Antibody changes at a Flavobacteriales sorting domain

A site that mixes charged side chains, small polar groups and exposed hydrophobic residues poses a chemical problem: a binder must cover the greasy patches while giving a partner to each polar group it takes out of water. Here that site spans strands and loops of a secretion system C-terminal sorting domain-containing protein from Flavobacteriales. All structures and outcomes below are computed predictions, and none comes from an assay.

Target: MRNIIFFIFYIFIGITQLSAQTGTRHNPMSLQNEEKVVLISPNPATNQITVNASKVSTKVNSIAIYSIIGNEVLNIRPESNTVVMNVANLKKGKYIVKTFFSNGNSEVTTLIKN

Starting antibody Fv: VH: QVQLQESGPGLVKPSETLSLTCTVSGGSITDEFVDWGWIRQPPGKGLEWIGSILAGVIREYNPSLKSRVTISVDTSKNQFSLKMNSMTAADTAVYYCARLSSRRGRSSGLPVGTAFDYWGQGTLVTVSS VL: QSALTQPPSVSGAPGQRVAISCTGSSANIGADAKPHWYQQLPRTAPKLLIYGGSNRPSGVPDRFSGSQSGTSASLVITGLQPEDEADYFCQSFDSINDQEVFGTGTKVTVL

Predicted starting complex, target first:
């Protein structure tokens, strides 16, 4: 199980000349966001989470939490790229958190609620 | 390479429901890093986003169309579909399916938005008695 | 208003420079929201030409460039070629109405 990590290789400042040999296990033909800019903690969560997108200056437009069948259970329009969300009232289970940016980019993160 | 192909009827009567299917090859519709979308273009006019779906579960719709549009997924066939109720002559258009993916700036390496990077060939849907 | 405004047409002789404007609002063009550009050849689907204001996908010639200032963006074609005769659309995300918006389109004619 831990041997899977050995196939993840670096993206270096100087790597642009080595072409697309990044060593990810993703399909190379669907190259897109290889590095996430949204971090969610704690995960698993109990009462609240921090959604941290401070790595980028692009404004977070909204954050939505969905059940695994696609029902929206929470939606907020924050004023910051570091956002605390109350999740105490969510039932125990797995959720999808989608962070929407003002440039139309979005990022999906799995949330485990205890 | 990802390819998309629309299929469905070319003629729909007023008030009836349009049903279109997009078949995806060279990629998976459950890929969590892309959305799959529908766009339409009335003859000689501009493009209008209808809606998108991520990994078969998260649906986003154009607010002006949301009340009559449903996007669904059949993962076993690697297909996603558009259903649009209450069709009128104003809905006559070429309908495209497309992949919507997050793009990174070439110099910055940071996300610079989401673009439609692969398109189907389009299918003309005429709404007529 | 959710549309991005473009001139209906522009024209130029082979080898000349043409520019296509895309005018929006603070909701859809600005520091965060940088438009994408699509080329639509006659009777074909659109094809991504420029993304994020100025980035070219692989295979797009360097005679195509994009820029923006304020709530407007521009696509510039230098060294105009006969095969550049097409419709060109800008596209951005409208962060107030949560929708993808396309420009009105510009037909480029090569004389």
């Amino acid at each position: 199980m831990r041997n899977i990590i050995f196939f993840i290789f670096y993206i270096f400042i100087g790597i642009t000349q080595l072409s697309a040999q990044t060593g990810t296990r993703h399909n190379p033909m669907s190259l897109q966001n290889e590095e996430k800019v949204v971090l969610i903690s704690p995960n698993p969560a109990t009462n609240q989470i921090t959604v941290n997108a401070s790595k980028v200056s692009t404004k977070v437009n909204s954050i939505a939490i969905y059940s695994i069948i696609g029902n929206e259970v929470l939606n907020i329009r924050p004023e910051s790229n570091t956002v605390v969300m109350n999740v105490a009232n969510l039932k125990k289970g797995k959720y999808i958190v989608k962070t929407f940016f003002s440039n139309g980019n979005s990022e999906v993160t799995t949330l485990i609620k205890n | 390479q990802v390819q998309l192909q629309e299929s469905g009827p070319g003629l729909v009567k007023p008030s009836e429901t349009l049903s279109l299917t997009c078949t995806v090859s060279g990629g998976s519709i459950t890929d969590e890093f892309v959305d799959w979308g529908w766009i339409r273009q009335p003859p000689g006019k501009g493009l209008e986003w209808i809606g998108s779906i991520l990994a078969g579960v998260i649906r986003e719709y154009n607010p002006s169309l949301k009340s009559r549009v449903t996007i669904s997924v059949d993962t076993s066939k690697n297909q996603f579909s558009l259903k649009m109720n209450s069709m009128t002559a104003a809905d006559t258009a070429v309908y495209y399916c497309a992949r919507l993916s997050s793009r990174r700036g070439r110099s910055s390496g940071l996300p610079v938005g989401t673009a439609f990077d692969y398109w189907g060939q389009g299918t003309l849907v005429t709404v007529s008695s | 208003q959710s549309a991005l405004t473009q001139p209906p047409s522009v024209s130029g002789a082979p080898g000349q420079r043409v520019a296509i404007s895309c005018t929006g609002s603070s909701a859809n063009i600005g520091a965060d929201a940088k438009p994408h550009w699509y080329q639509q050849l006659p009777r074909t689907a659109p094809k991504l030409l420029i993304y994020g204001g100025s980035n070219r996908p692989s295979g797009v010639p360097d005679r195509f460039s994009g820029s923006q200032s304020g709530t407007s963006a521009s696509l510039v074609i230098t060294g105009l070629q006969p095969e550049d005769e097409a419709d060109y659309f800008c596209q951005s995300f409208d962060s107030i109405n949560d929708q993808e918006v396309f420009g009105t389109g510009t037909k480029v004619t090569v004389l």

Numbering runs sequentially along each chain. Antibody residues are marked heavy or light, and unmarked residues are the target's. Each mutant is made from, and compared with, the best design so far, called the parent.

Would the heavy S102→Q mutant bind better or worse than the parent? Worse, by prediction. This CDR-H3 serine hydrogen-bonds to N33 and N105. With glutamine, no reliable binding arrangement emerges, perhaps because its amide reaches too far for this polar spot.

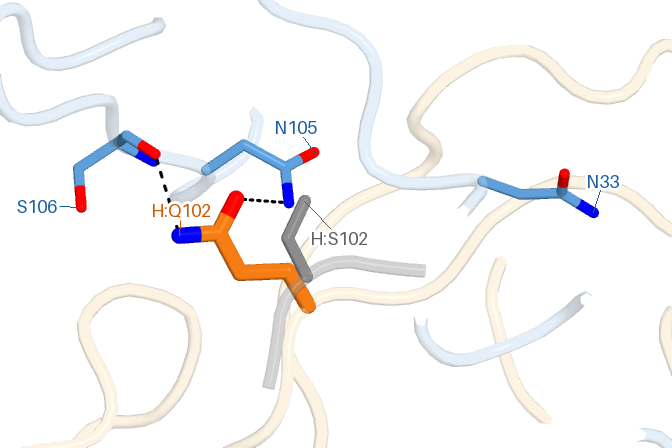
Heavy S102→Q with N33, N105 and S106, showing the old side chain in gray, the new in orange and target residues in blue. Each close-up shows one of several predicted models, with close polar atoms joined by dashes; a bond that most other predictions lack is treated as absent in the text.

Does heavy S101→G enhance affinity? No, predicted affinity is diminished. This CDR-H3 serine has no lasting contact with the target, so contacts do not explain why the mutant's placement becomes uncertain. Glycine may make the loop too flexible.

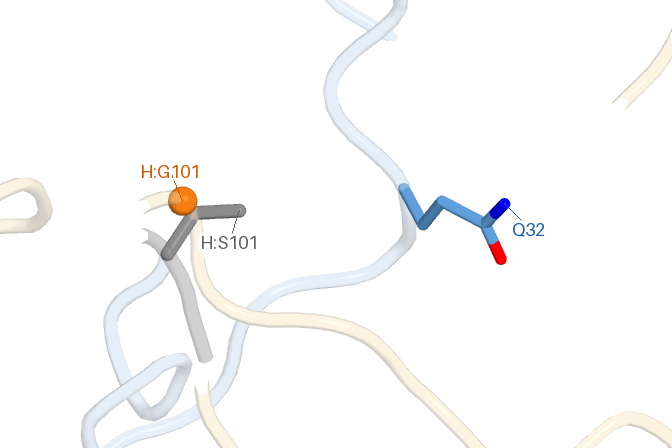
Heavy S101→G with the target's Q32.

Does light A33→Y weaken the interaction? Yes, the modelled interaction weakens greatly. The CDR-L1 alanine just grazes S102 and N103, and the mutant cannot be placed with confidence. There is probably too little room for an aromatic ring.

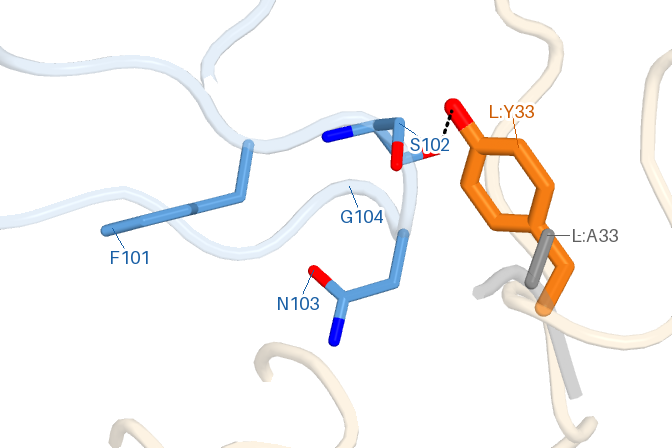
Light A33→Y with F101, S102, N103 and G104.

Would heavy L110→P bind better or worse than the parent? It is predicted to bind worse. The CDR-H3 leucine rests against V56, whereas the proline mutant finds no dependable fit. Proline likely gives up that hydrophobic contact and may also bend the loop.

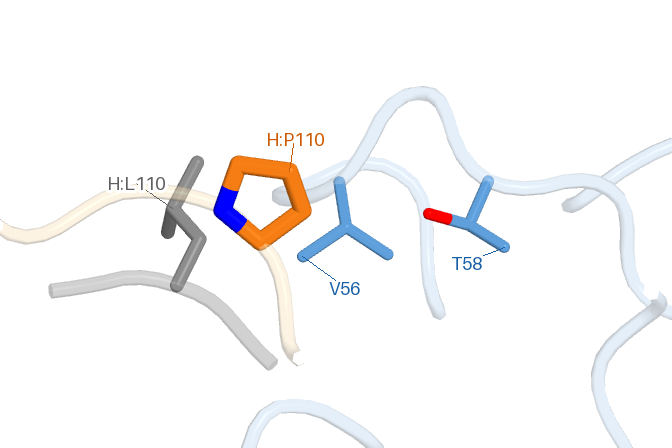
Heavy L110→P with V56 and T58.

Does heavy Y118→D show enhanced affinity? No, computed affinity is comparable, and the parent stays. Neither residue steadily touches the target from this position at the end of CDR-H3. Heavy R104 loses its contact with N33, apparently at little cost.

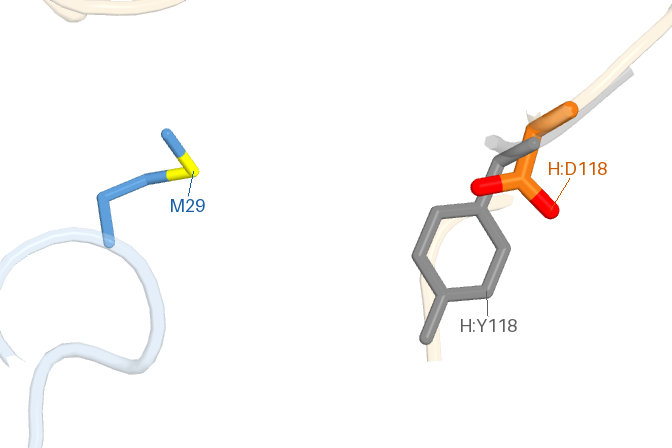
Heavy Y118→D with M29.

Does light D98→A weaken the interaction? Yes, severely, in the prediction. The CDR-L3 aspartate hydrogen-bonds to N61 and forms a salt bridge with R77. Alanine can do neither, and the mutant has no well-defined binding mode, suggesting that this carboxylate is an anchor.

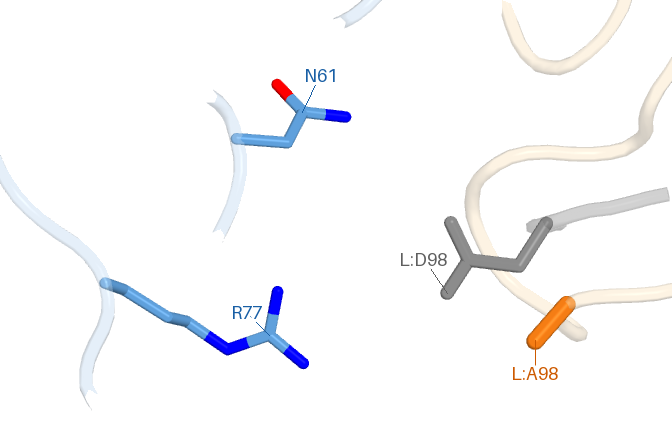
Light D98→A with N61 and R77.

Would heavy T114→A bind better or worse than the parent? Better, as modelled, and it becomes the new parent. The CDR-H3 threonine hydrogen-bonds to the backbone of G104 and N105, while alanine only brushes those residues and N103. Heavy R104 also leaves N33. These losses do not explain the gain, though a smaller side chain may let the loop settle more comfortably.

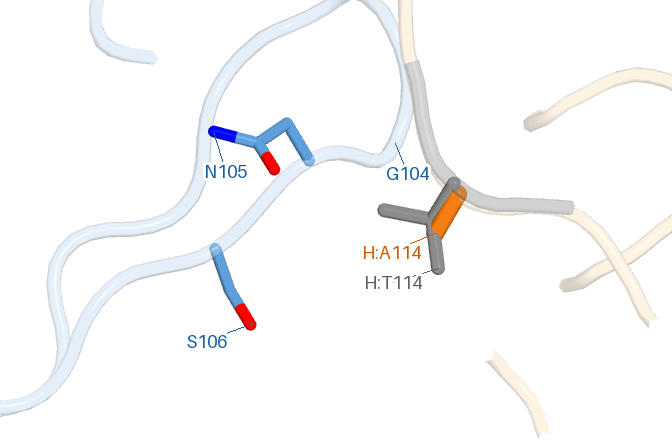
Heavy T114→A with G104, N105 and S106.

Does heavy S102→D enhance affinity? No, predicted affinity is sharply diminished. In this parent the serine hydrogen-bonds to N105, and with aspartate no trustworthy complex emerges. A plausible cause is the cost of burying a negative charge against neutral polar groups.

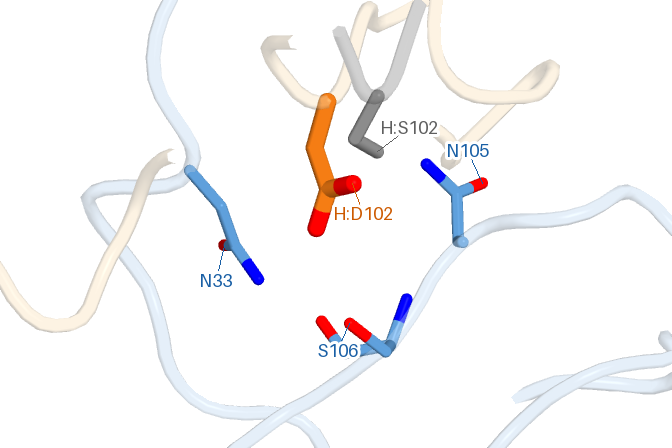
Heavy S102→D with N33, N105 and S106.

Does heavy E32→I weaken the interaction? Yes, the computed interaction is far weaker. The CDR-H1 glutamate forms a salt bridge with K36 and lies against V108. Isoleucine meets I11 instead as the antibody shifts, while heavy L54 loses V108 and heavy V57 loses I69. The charge pair seems to help hold the antibody in register.

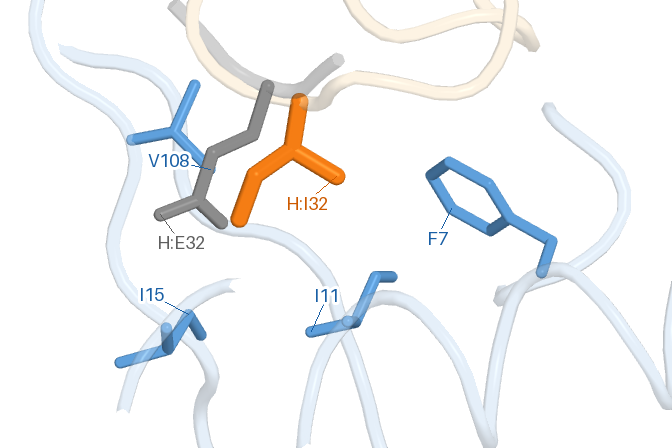
Heavy E32→I with F7, I11, I15 and V108, the old binder overlaid on the new pose.

Would heavy L54→P bind better or worse than the parent? Far worse, by prediction. The CDR-H2 leucine packs against K98 and V108. Proline scarcely reaches K98, and the antibody sits differently. Both lost hydrophobic coverage and a distorted backbone could contribute.

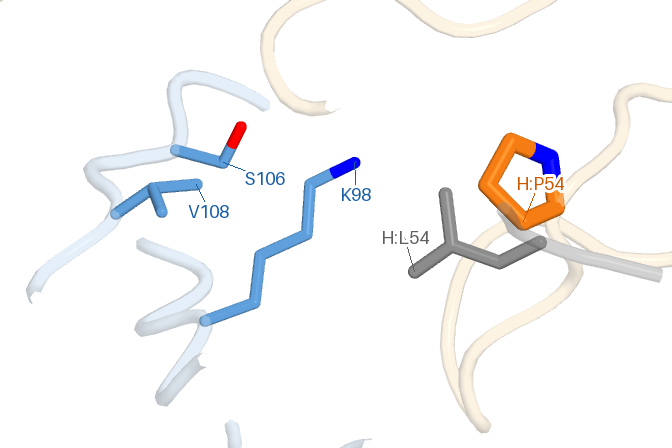
Heavy L54→P with K98, S106 and V108.

Does heavy S102→N show enhanced affinity? Yes, predicted affinity is enhanced, and the change joins heavy T114→A in the parent. Serine's hydrogen bond to N105 gives way to packing against N105 and a hydrogen bond to the S106 backbone. Elsewhere, heavy F33 meets E34, heavy E60 forms a salt bridge with K98 and heavy R104 hydrogen-bonds to the Q32 backbone, while heavy P111 loses V37 and N105. Asparagine is shorter than glutamine and lacks aspartate's charge, so this spot appears to suit a compact, neutral polar group.

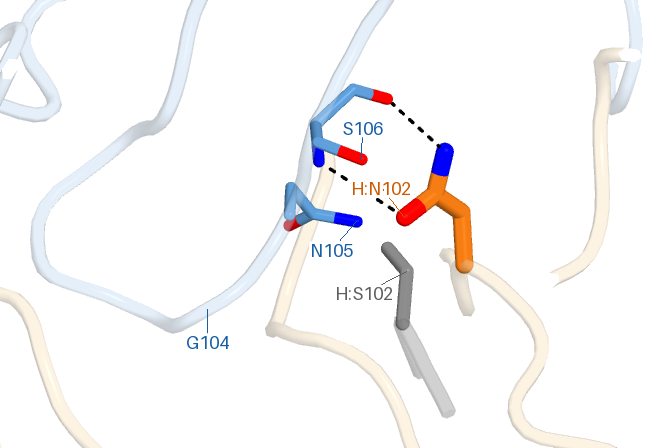
Heavy S102→N with G104, N105 and S106.

Does light F93→W weaken the interaction? Yes, it is expected to weaken greatly. The CDR-L3 phenylalanine nestles against F100, N103 and G104. Tryptophan keeps only G104, and heavy R104 loses its bond to Q32. The larger ring probably cannot sit in the same space.

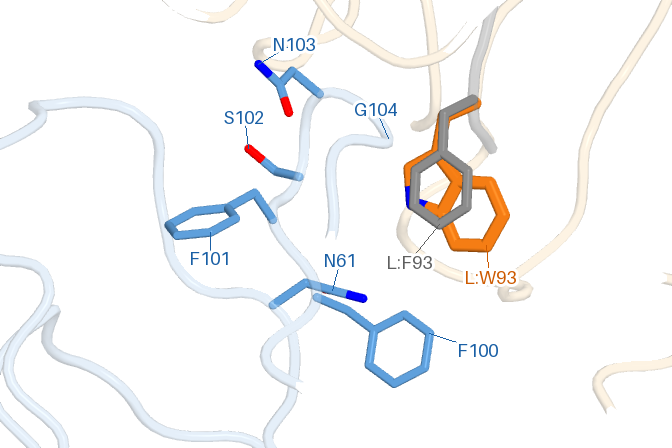
Light F93→W with F100, N103, G104 and nearby target residues.

Would light D32→Q bind better or worse than the parent? Much worse, as modelled. At this CDR-L1 position, both residues lean on T58 and hydrogen-bond to S102 and the K59 backbone, so local contacts do not explain the drop. However, the antibody shifts, heavy F33 loses E34, and heavy N102 and heavy R104 lose their bonds to S106 and Q32, respectively. Keeping the same partners with a longer side chain may displace the rest of the interface.

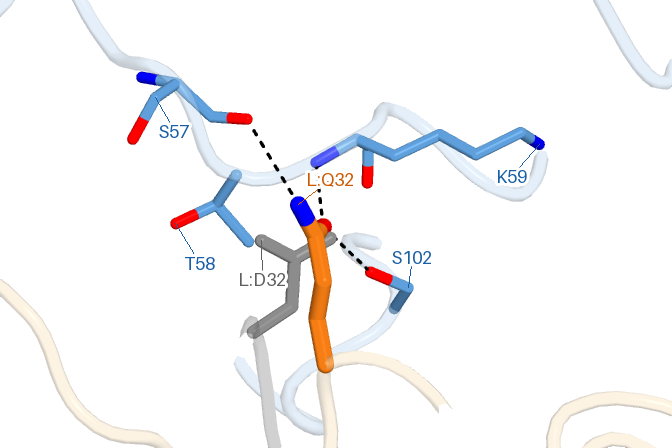
Light D32→Q with the target's S57, T58, K59 and S102.

Does light S95→E enhance affinity? No, computed affinity is diminished. The CDR-L3 serine touches S102, and its backbone hydrogen-bonds to N61 and R77. Glutamate keeps N61 and adds a salt bridge with K59, but gives up R77 and S102, while heavy R104 loses Q32. The new charge pair apparently does not repay those losses.

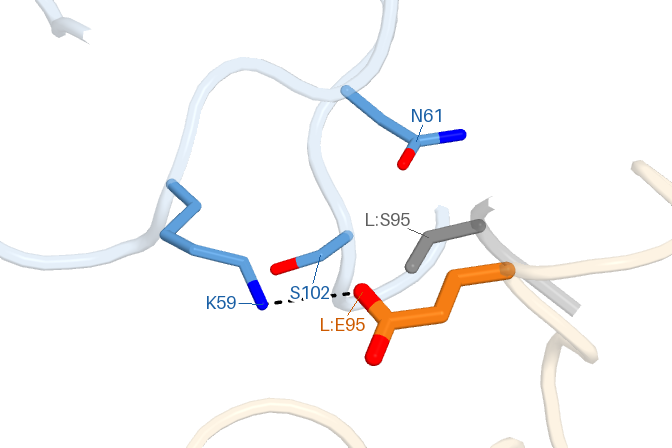
Light S95→E with the target's K59, N61 and S102.

Does heavy A55→L weaken the interaction? No, the predicted interaction tightens, and this mutant becomes the parent. The CDR-H2 alanine makes no stable contact, whereas leucine reaches I96. The antibody shifts and heavy V57 gains G70, although heavy L54 loses V108, heavy I58 loses K98 and heavy R104 loses Q32. Covering the hydrophobic I96 plausibly outweighs what is given up.

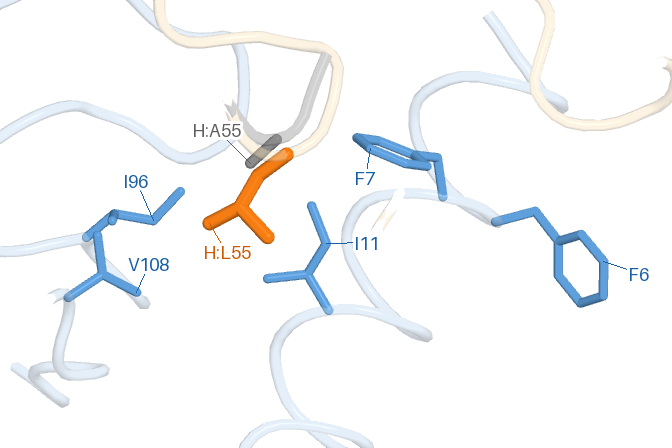
Heavy A55→L with F6, F7, I11, I96 and V108.

Would heavy R104→L bind better or worse than the parent? It is predicted to bind far worse. The CDR-H3 arginine only skims N33, E35, V37 and E107, yet the leucine mutant cannot be reliably positioned. Such light contacts hardly explain the loss, but attraction to the nearby glutamates may matter.

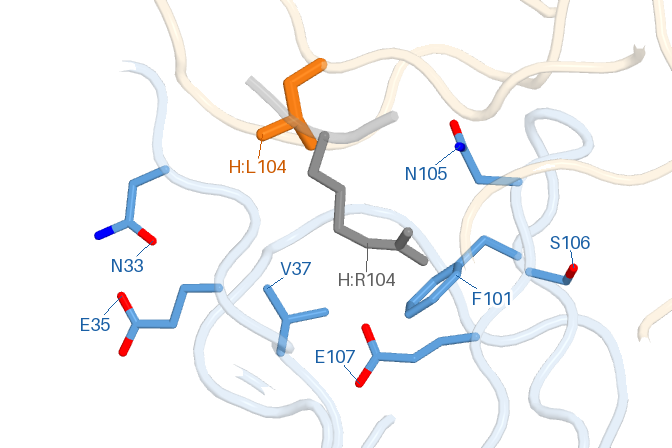
Heavy R104→L overlaid on the earlier design's pose, with N33, E35, V37, E107 and nearby target residues.

The best design carries heavy A55→L + heavy S102→N + heavy T114→A. It is predicted to bind far better than the starting antibody, and its interface is modelled with confidence.

Final design: VH: QVQLQESGPGLVKPSETLSLTCTVSGGSITDEFVDWGWIRQPPGKGLEWIGSILLGVIREYNPSLKSRVTISVDTSKNQFSLKMNSMTAADTAVYYCARLSNRRGRSSGLPVGAAFDYWGQGTLVTVSS VL: QSALTQPPSVSGAPGQRVAISCTGSSANIGADAKPHWYQQLPRTAPKLLIYGGSNRPSGVPDRFSGSQSGTSASLVITGLQPEDEADYFCQSFDSINDQEVFGTGTKVTVL

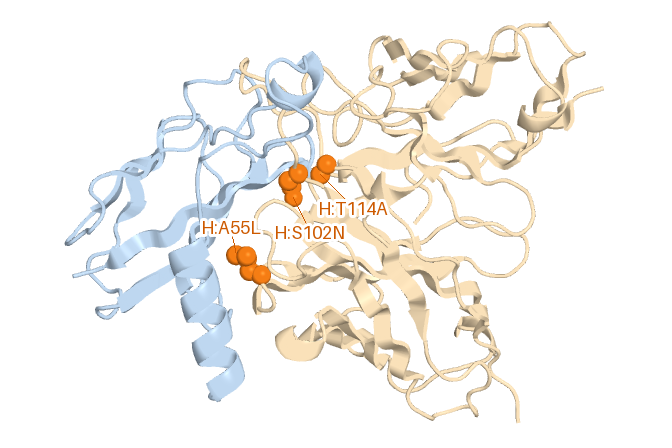
The whole final complex, with the target in pale blue, the binder in pale orange and side chains that differ from the start as orange spheres.

The predictions favor a binder that combines hydrophobic coverage with matched charges. In CDR-H2, aliphatic side chains at heavy L54, heavy L55, heavy V57 and heavy I58 cover the surface around Y66, I69, I96 and K98, while light F93 fits against N103 and G104. Carboxylates at heavy E32 and light D98 pair with K36 and R77, and arginine is preferred to leucine at heavy 104, near the target's glutamates. Heavy D35 pairs with K98 and heavy R103 with E34, though no mutant tests either.

Along the target's stretch from S102 to S106, the predictions favor compact residues: neutral asparagine at heavy 102, alanine at heavy 114 and light 33, aspartate at light 32 and serine at light 95. They argue against bulkier residues there, a negative charge at heavy 102, tryptophan at light 93, proline at heavy 54 or heavy 110, glycine at heavy 101, and replacing the anchoring charges with nonpolar side chains.